Changing a minibinder against glutathione peroxidase

A cysteine set in a surface loop marks this site on glutathione peroxidase, an enzyme that reduces peroxides. The binder is a helical protein of 66 residues. All structures and outcomes here are computed, with each change judged from a predicted interface and nothing measured.

Target sequence: MYGRYSRLTSALYPCSTMAISVSSVSVTTPDGSSKSLGDYAGKVLLIVNVASRCGFTKQYAGLQALNEAYAAKGLAVLGFPCNDFGAQEPGSLDEIKSFCSTTYGADFELFEKVHAKGSTTEPYTTLNQMDPAGDVEWNFEKFLVGKDGTVIARFKSGVTPEDLKSAIEAALAD

Starting binder: MTKEEIIEEIKFLLSDFEYIEKLIKNPEKEEKYYGSKGSVKLTVETLLKYSKERLKEIIEKIKELK

Folding the sequences together gives this model.
Amino acid sequence: MYGRYSRLTSALYPCSTMAISVSSVSVTTPDGSSKSLGDYAGKVLLIVNVASRCGFTKQYAGLQALNEAYAAKGLAVLGFPCNDFGAQEPGSLDEIKSFCSTTYGADFELFEKVHAKGSTTEPYTTLNQMDPAGDVEWNFEKFLVGKDGTVIARFKSGVTPEDLKSAIEAALAD
Amino acid sequence: MTKEEIIEEIKFLLSDFEYIEKLIKNPEKEEKYYGSKGSVKLTVETLLKYSKERLKEIIEKIKELK
């Protein structure tokens, strides 16, 4: 497949792409620096848009439990604060990080605030175009990204971190 | 916590109820991706549970106002 496609289509379509992966996506860390999601190559990613003033904010505890249970096995839990839904993440990033650590004891990675619908920012500009496509619709949606950087599954807000254990274990096993 | 901060927390709670209302109007339309059938129902149930807990917390904060 690749050899046939690459040899002929590269001559005709030099920018062609075989599959969409998050490995080339850059995101902004809390200190304002850029980080590539390709830095997580070989890991399974759980990408979650989070908010500190939502009914689902209690899911931080479950997200931390997943981080503790599976980080050594290759899971990275990545939280992206987002104010797009109900205006439920109004605080500064420092306030958000302080809330997460002091209230939930959470130390999974948090990034700079993003937009997950409409005029999106990364990682959601890329994620929202992958299968299944569409804008994020509320706080605490989850994208499970496989070791190859493609989306394995996408879960609505009420699917709790505890509900994800089987999917995470399957992704980690390959 | 100030009266104004409590009012803002109530507004956040109302946004959660508005989302629940959207989900129950057409749950089949809102069940848009494969992975967990019944995720709309689960989302409504979980958010209602958490919203009731938050309302109880808000009531306690109001009792502490002088």

Each trial is compared with the parent sequence, meaning the best design so far. Changes always refer to the binder.

Trial 1. Binder Y19 in helix 1 rests against target W138, and loop residue Y33 against target P132. What does Y19L/Y33F do? Result: Computed binding goes down sharply, and the model cannot place the binder reliably. The loss of an aromatic ring at 19 or a hydroxyl at 33 could be responsible.

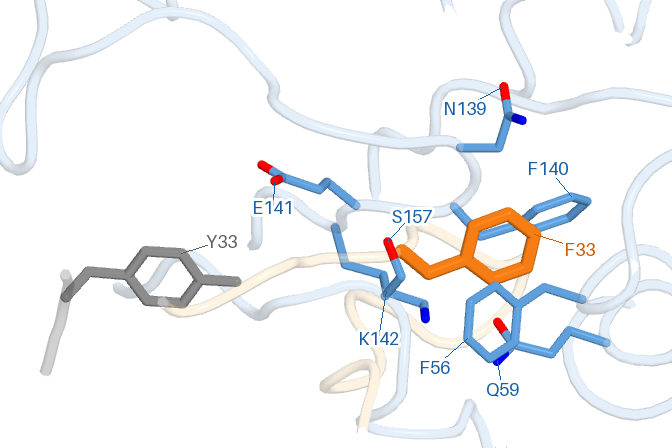
Y33F laid onto the parent's pose near target F56, E141 and S157, with the old side chain gray, the new one orange and target residues blue. Throughout, dashed lines are the polar contacts of just the one model drawn; the description keeps to bonds found in a majority of the models.

Trial 2. Binder F12 in helix 1 lies against target R53, Q88 and P90, while loop residue K32 forms a salt bridge with target E137. How does F12N/K32N fare? Result: It is a poorer predicted binder, with no dependable pose. Asparagine offers neither the ring's broad surface nor lysine's charge, and either loss may matter.

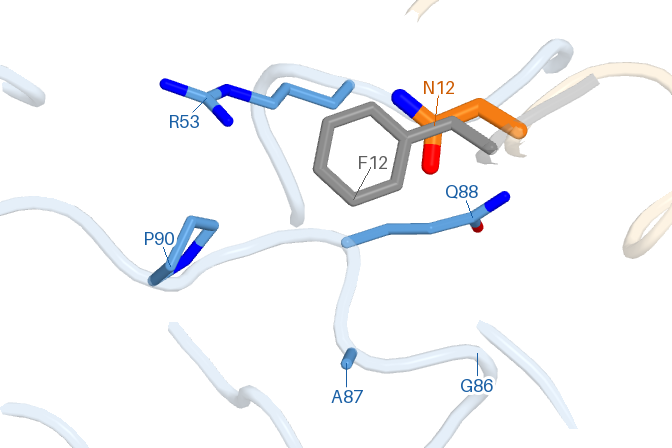
F12N beside target R53, Q88 and P90.

Trial 3. Binder F12 covers target R53, Q88 and P90, and L47 in helix 3 touches target G55 and F56. What follows from F12I/L47R? Result: The pair is predicted to be very damaging, leaving the binder's position uncertain. A branched chain may replace the flat ring poorly, or arginine may not suit the nonpolar contact at 47.

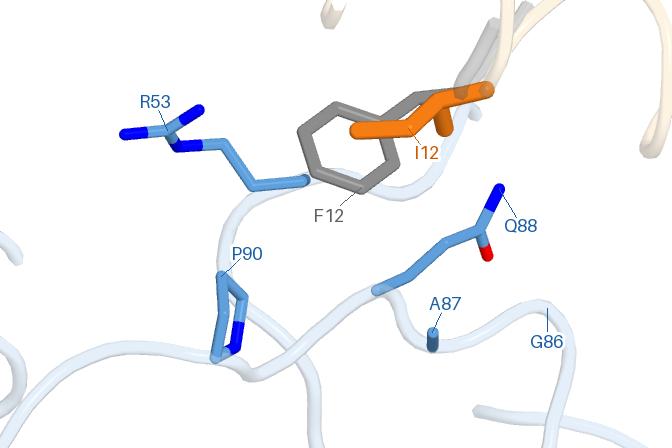
F12I laid onto the parent's pose beside target R53, Q88 and P90.

Trial 4. Binder S15 in helix 1 only grazes target G86, Q88 and W138. R54 in helix 3 touches target G55 and hydrogen-bonds to the backbone of target R53. What is the effect of S15A/R54W? Result: The modelled interaction gets stronger, and both changes enter the parent sequence. A15 settles against target G86, W54 spreads over target R53, C54 and G55, and binder E57 gains a salt bridge with target K58. Closer packing at either changed position may explain the gain.

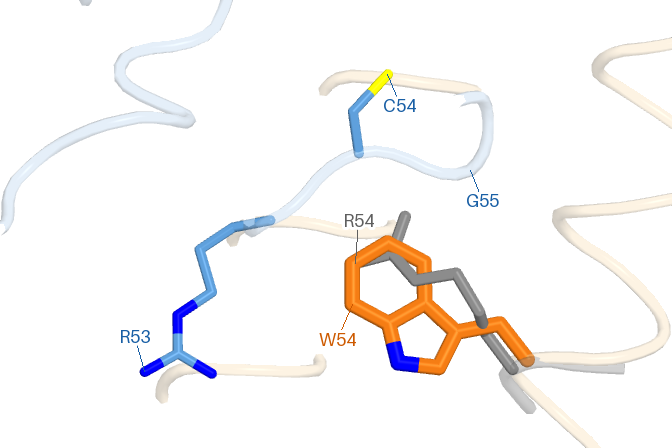
R54W beside target R53, C54 and G55.

Trial 5. In helix 3, binder T43 touches target F56 and G158 and hydrogen-bonds to the latter's backbone, while L47 meets target G55 and F56. What happens with T43D/L47F? Result: Computed binding goes down. D43 keeps the hydrogen bond and forms a salt bridge with target K156, but no longer packs against target F56 or G158. F47 loses target G55. The new charge pair apparently cannot make up for the disturbed packing.

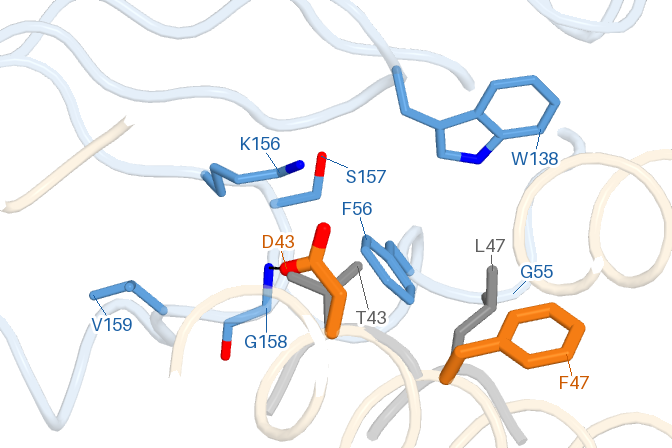
T43D/L47F among target G55, F56, K156 and G158.

Trial 6. Binder E9 in helix 1 now scarcely reaches target R53, and T46 in helix 3 leans on target F56. How does E9D/T46I compare? Result: It is computed to be unfavorable. D9 makes a salt bridge with target R53 and I46 still touches target F56, so the contacts leave the decline unexplained.

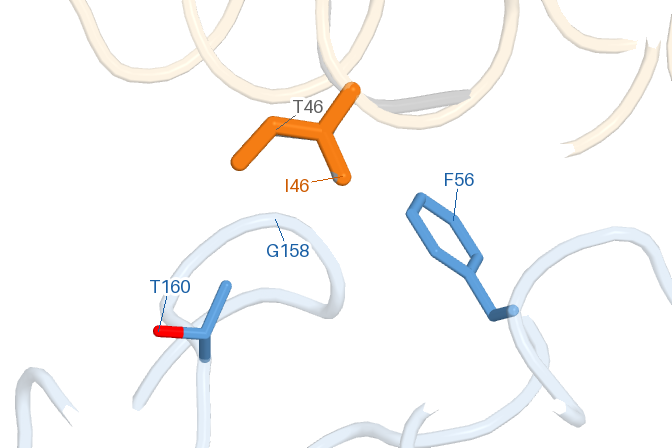
T46I near target F56, G158 and T160.

Trial 7. Binder W54 covers target R53, C54 and G55. What does W54M do? Result: The modelled interaction gets weaker. M54 reaches only target C54, suggesting that a slender nonpolar chain covers this loop less well than the broad indole ring.

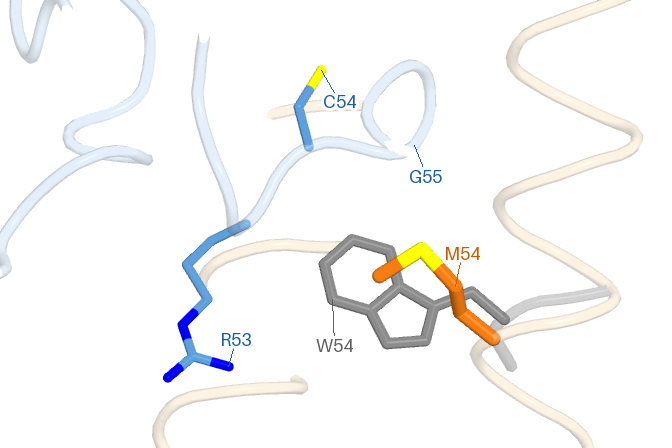
W54M beside target R53, C54 and G55.

Trial 8. Binder E30 in helix 2 sits near the like charge of target E137, and W54 lies across target R53, C54 and G55. What comes of E30K/W54R? Result: The pair is predicted to be tolerated, with little net difference, and the parent sequence stays. K30 finds no lasting partner, R54 only brushes the loop, and the salt bridge from binder E57 to target K58 disappears. Relief of repulsion at 30 may offset lost packing, although binder E28 now approaches target E137.

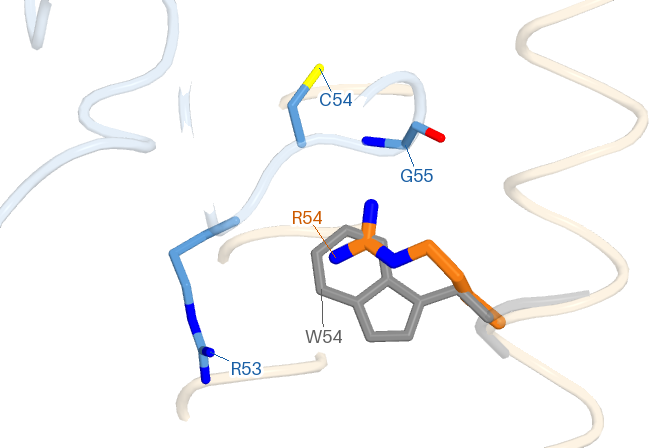
W54R beside target R53, C54 and G55.

Trial 9. Binder F12 packs against target R53, Q88 and P90, and its backbone hydrogen-bonds to target Q88. How does F12K fare? Result: It is a poorer predicted binder. K12 keeps its contacts with target R53 and Q88 and adds a hydrogen bond to the backbone of target A87, but loses target P90. Ring packing against the proline probably counts for more, and a positive charge near target R53 may also cost something.

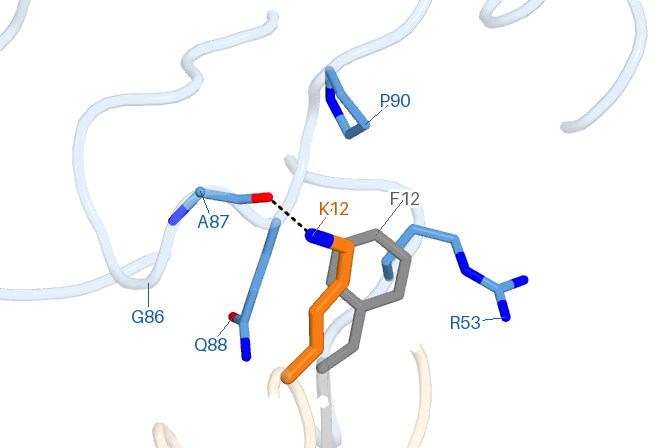
F12K beside target R53, A87, Q88 and P90.

Trial 10. Binder D16 in helix 1 hydrogen-bonds to target Q88 and the backbone of target G55. What is the effect of D16V? Result: Computed binding goes down steeply, and no reliable pose emerges. Valine's side chain can make neither bond, which suggests that the aspartate anchors helix 1 between two target loops.

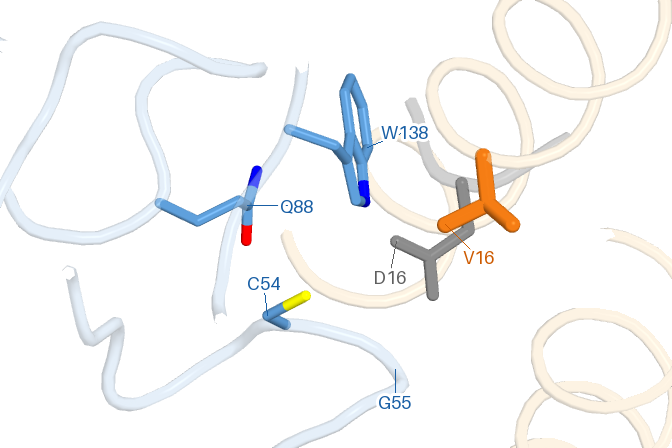
D16V among target C54, G55, Q88 and W138.

Trial 11. Binder E30 faces the negative charge of target E137, while Y50 in helix 3 touches target G55, F56 and K58. What happens with E30H/Y50S? Result: The pair is predicted to be advantageous and is carried forward. H30 packs against target E137 and hydrogen-bonds to it, and binder Y33 also reaches that glutamate. S50 touches only target G55, and binder T46 loses target F56. Turning a repulsion into a hydrogen bond is a plausible cause, though the smaller residue at 50 may contribute.

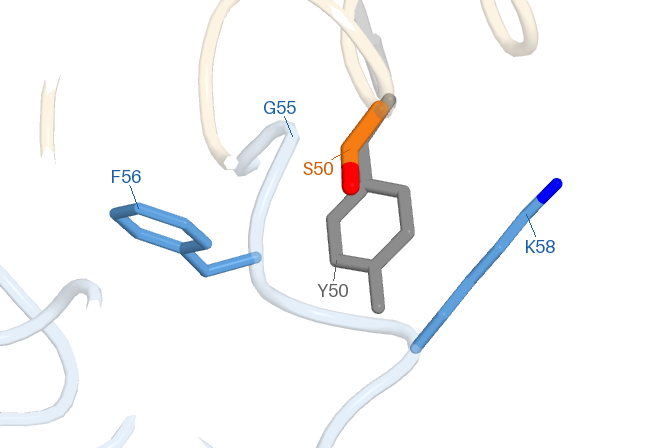
Y50S near target G55, F56 and K58.

Trial 12. Binder L47 sits against target G55 and F56. What does L47F do on its own? Result: The modelled interaction gets much weaker. F47 keeps only target F56. Elsewhere some contacts form, but binder F12 loses target P90, A15 loses target G86, and H30 stops packing against target E137. The larger, rigid ring seems to alter how the whole binder seats.

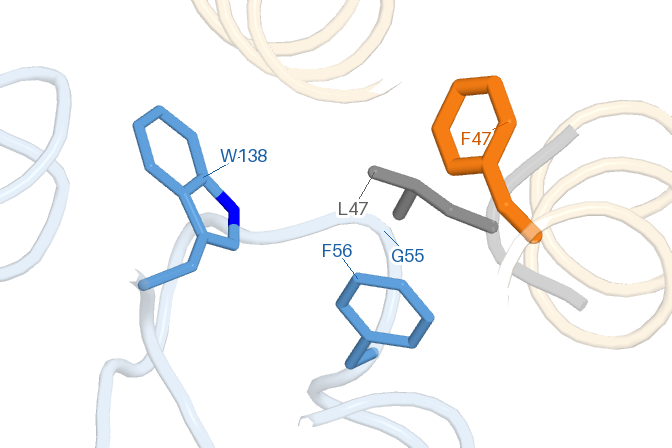
L47F among target G55, F56 and W138.

Trial 13. In helix 3, binder S39 touches target K156, and W54 spans target R53, C54 and G55. How does S39T/W54F compare? Result: It is a far poorer predicted binder. T39 still meets target K156, whereas F54 makes no persistent contact. The smaller ring may fall short of the loop, but threonine's added methyl could share the blame.

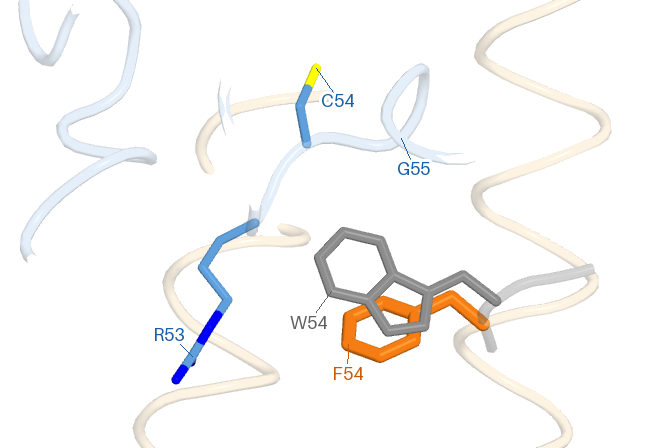
W54F near target R53, C54 and G55.

Trial 14. Binder L47 packs against target G55 and F56, and S51, a turn further along helix 3, hardly meets target G55. What follows from L47H/S51H? Result: The pair is computed to be strongly unfavorable. H47 touches target F56 and W138 and hydrogen-bonds to target S157, while H51 has no stable partner. The binder shifts, breaking the hydrogen bonds from its F12 to target Q88 and its D16 to target G55. The new contacts probably come at the expense of these anchors.

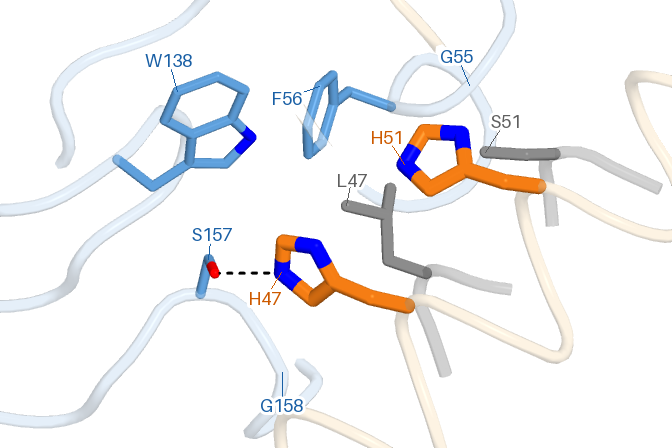
L47H/S51H near target G55, F56, W138 and S157.

Trial 15. Binder G35, in the loop before helix 3, makes only glancing contact with target P132 and R154. What does G35T do? Result: Computed binding goes up, and T35 joins the parent sequence. It packs against target A153 and hydrogen-bonds to the backbone of target R154 through both its main chain and its side chain. Binder F12, L23 and Y33 also gain contacts, with target A87, K156 and A133 respectively. Threonine likely steadies a flexible loop against the target's strand.

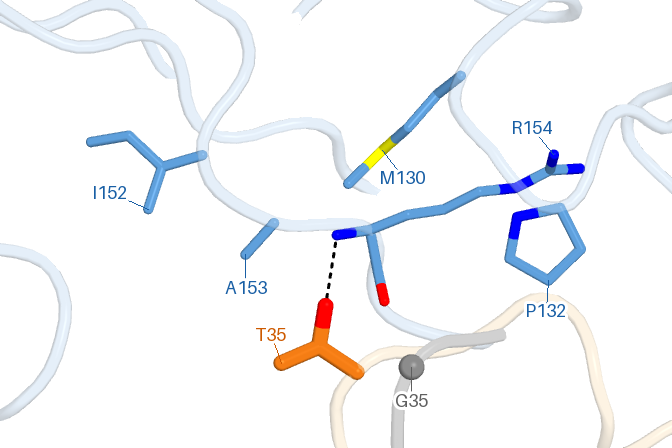
G35T beside target P132, A153 and R154.

Trial 16. In helix 3, binder S51 lies just within reach of target G55, and E57 forms a salt bridge with target K58. How does S51I/E57W fare? Result: It is predicted to be highly damaging. Neither new side chain holds a contact with the target. Giving up the salt bridge for unused nonpolar bulk may explain the drop, though the two changes cannot be separated.

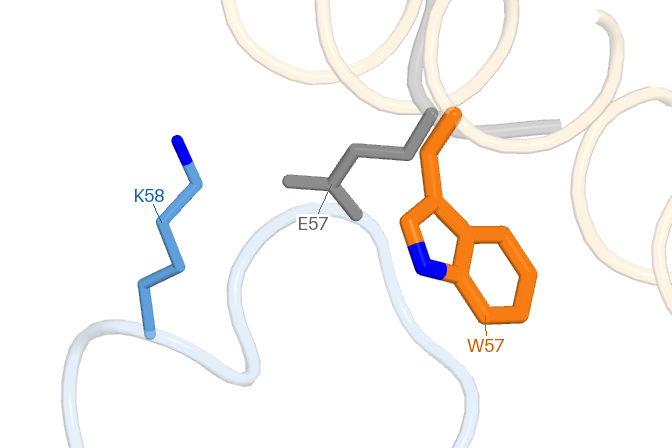
E57W near target K58.

Trial 17. Binder H30 both packs against and hydrogen-bonds to target E137. What is the effect of H30Q? Result: The modelled interaction gets weaker. Q30 still touches target E137 but hydrogen-bonds to target K156 instead, and binder Y33 loses the glutamate. Histidine appears better shaped to engage this acidic side chain.

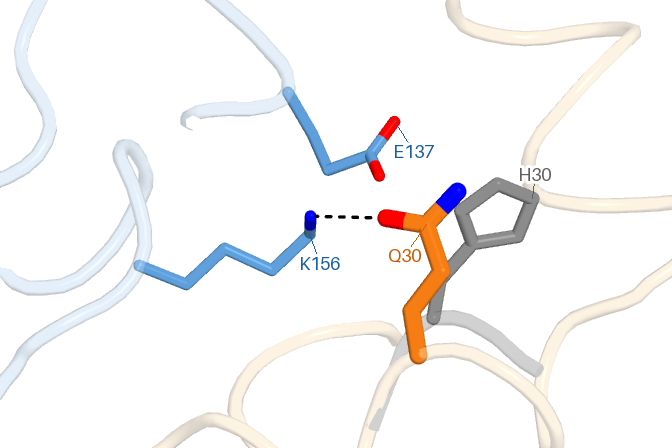
H30Q with target E137 and K156.

Trial 18. Binder F12 rests on target R53, A87, Q88 and P90. What happens with F12Y? Result: The change is computed to be unfavorable. Y12 keeps the same contacts, so nothing local explains the outcome. Farther away, binder L23, Y33 and T35 lose packing with target K156, E137 and A153 respectively, perhaps through a small change in seating.

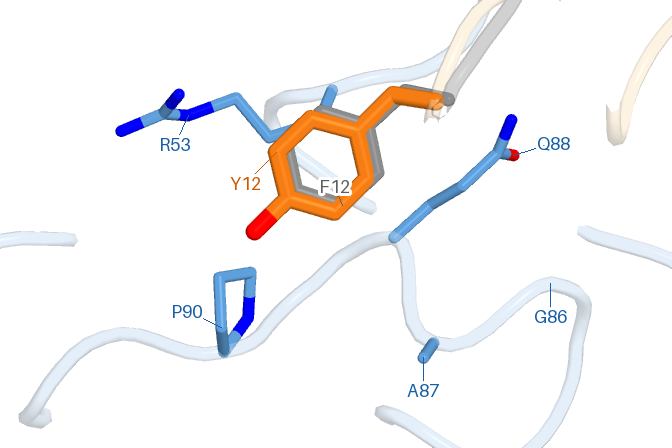
F12Y beside target R53, A87, Q88 and P90.

The best design overall comes from trial 15 and carries S15A/E30H/G35T/Y50S/R54W. It is a far better predicted binder than the start, and its interface is modelled with confidence.

Final binder: MTKEEIIEEIKFLLADFEYIEKLIKNPEKHEKYYTSKGSVKLTVETLLKSSKEWLKEIIEKIKELK

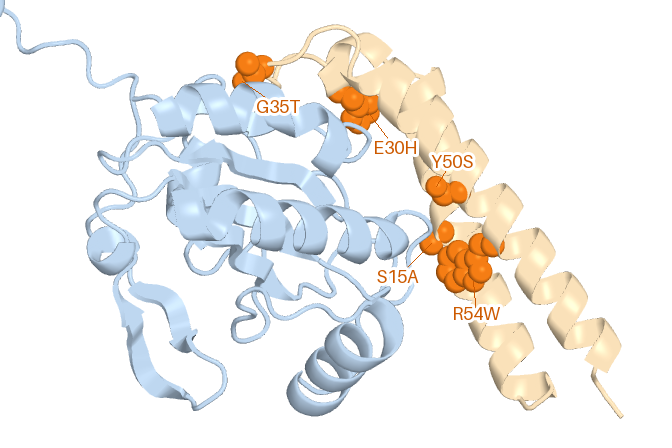
The final complex, with the target pale blue, the binder pale orange and side chains that differ from the start as orange spheres.

Around the target's cysteine loop, the predictions favor phenylalanine at binder position 12 against target R53, Q88 and P90, and aspartate at 16 to hydrogen-bond with target G55 and Q88. Leucine at 47 suits target G55 and F56. Tryptophan at 54 covers target R53 to G55 better than methionine, although arginine is tolerated alongside E30K.

Across the rest of the site, they favor histidine at binder position 30 facing target E137 and threonine at 35 bonding to the backbone of target R154. Small residues at 15 and 50 fit beside target glycines, and T43 and E57 are best kept, but all four were changed only in pairs. Binder Y19, Y33 and Y34 add aromatic packing around target W138, P132 and K156 respectively, though their individual worth is untested.

The predictions argue against valine at 16, bulkier or polar residues at 47, and even an added hydroxyl on the ring at 12. They also discourage trading close packing for an extra salt bridge or hydrogen bond.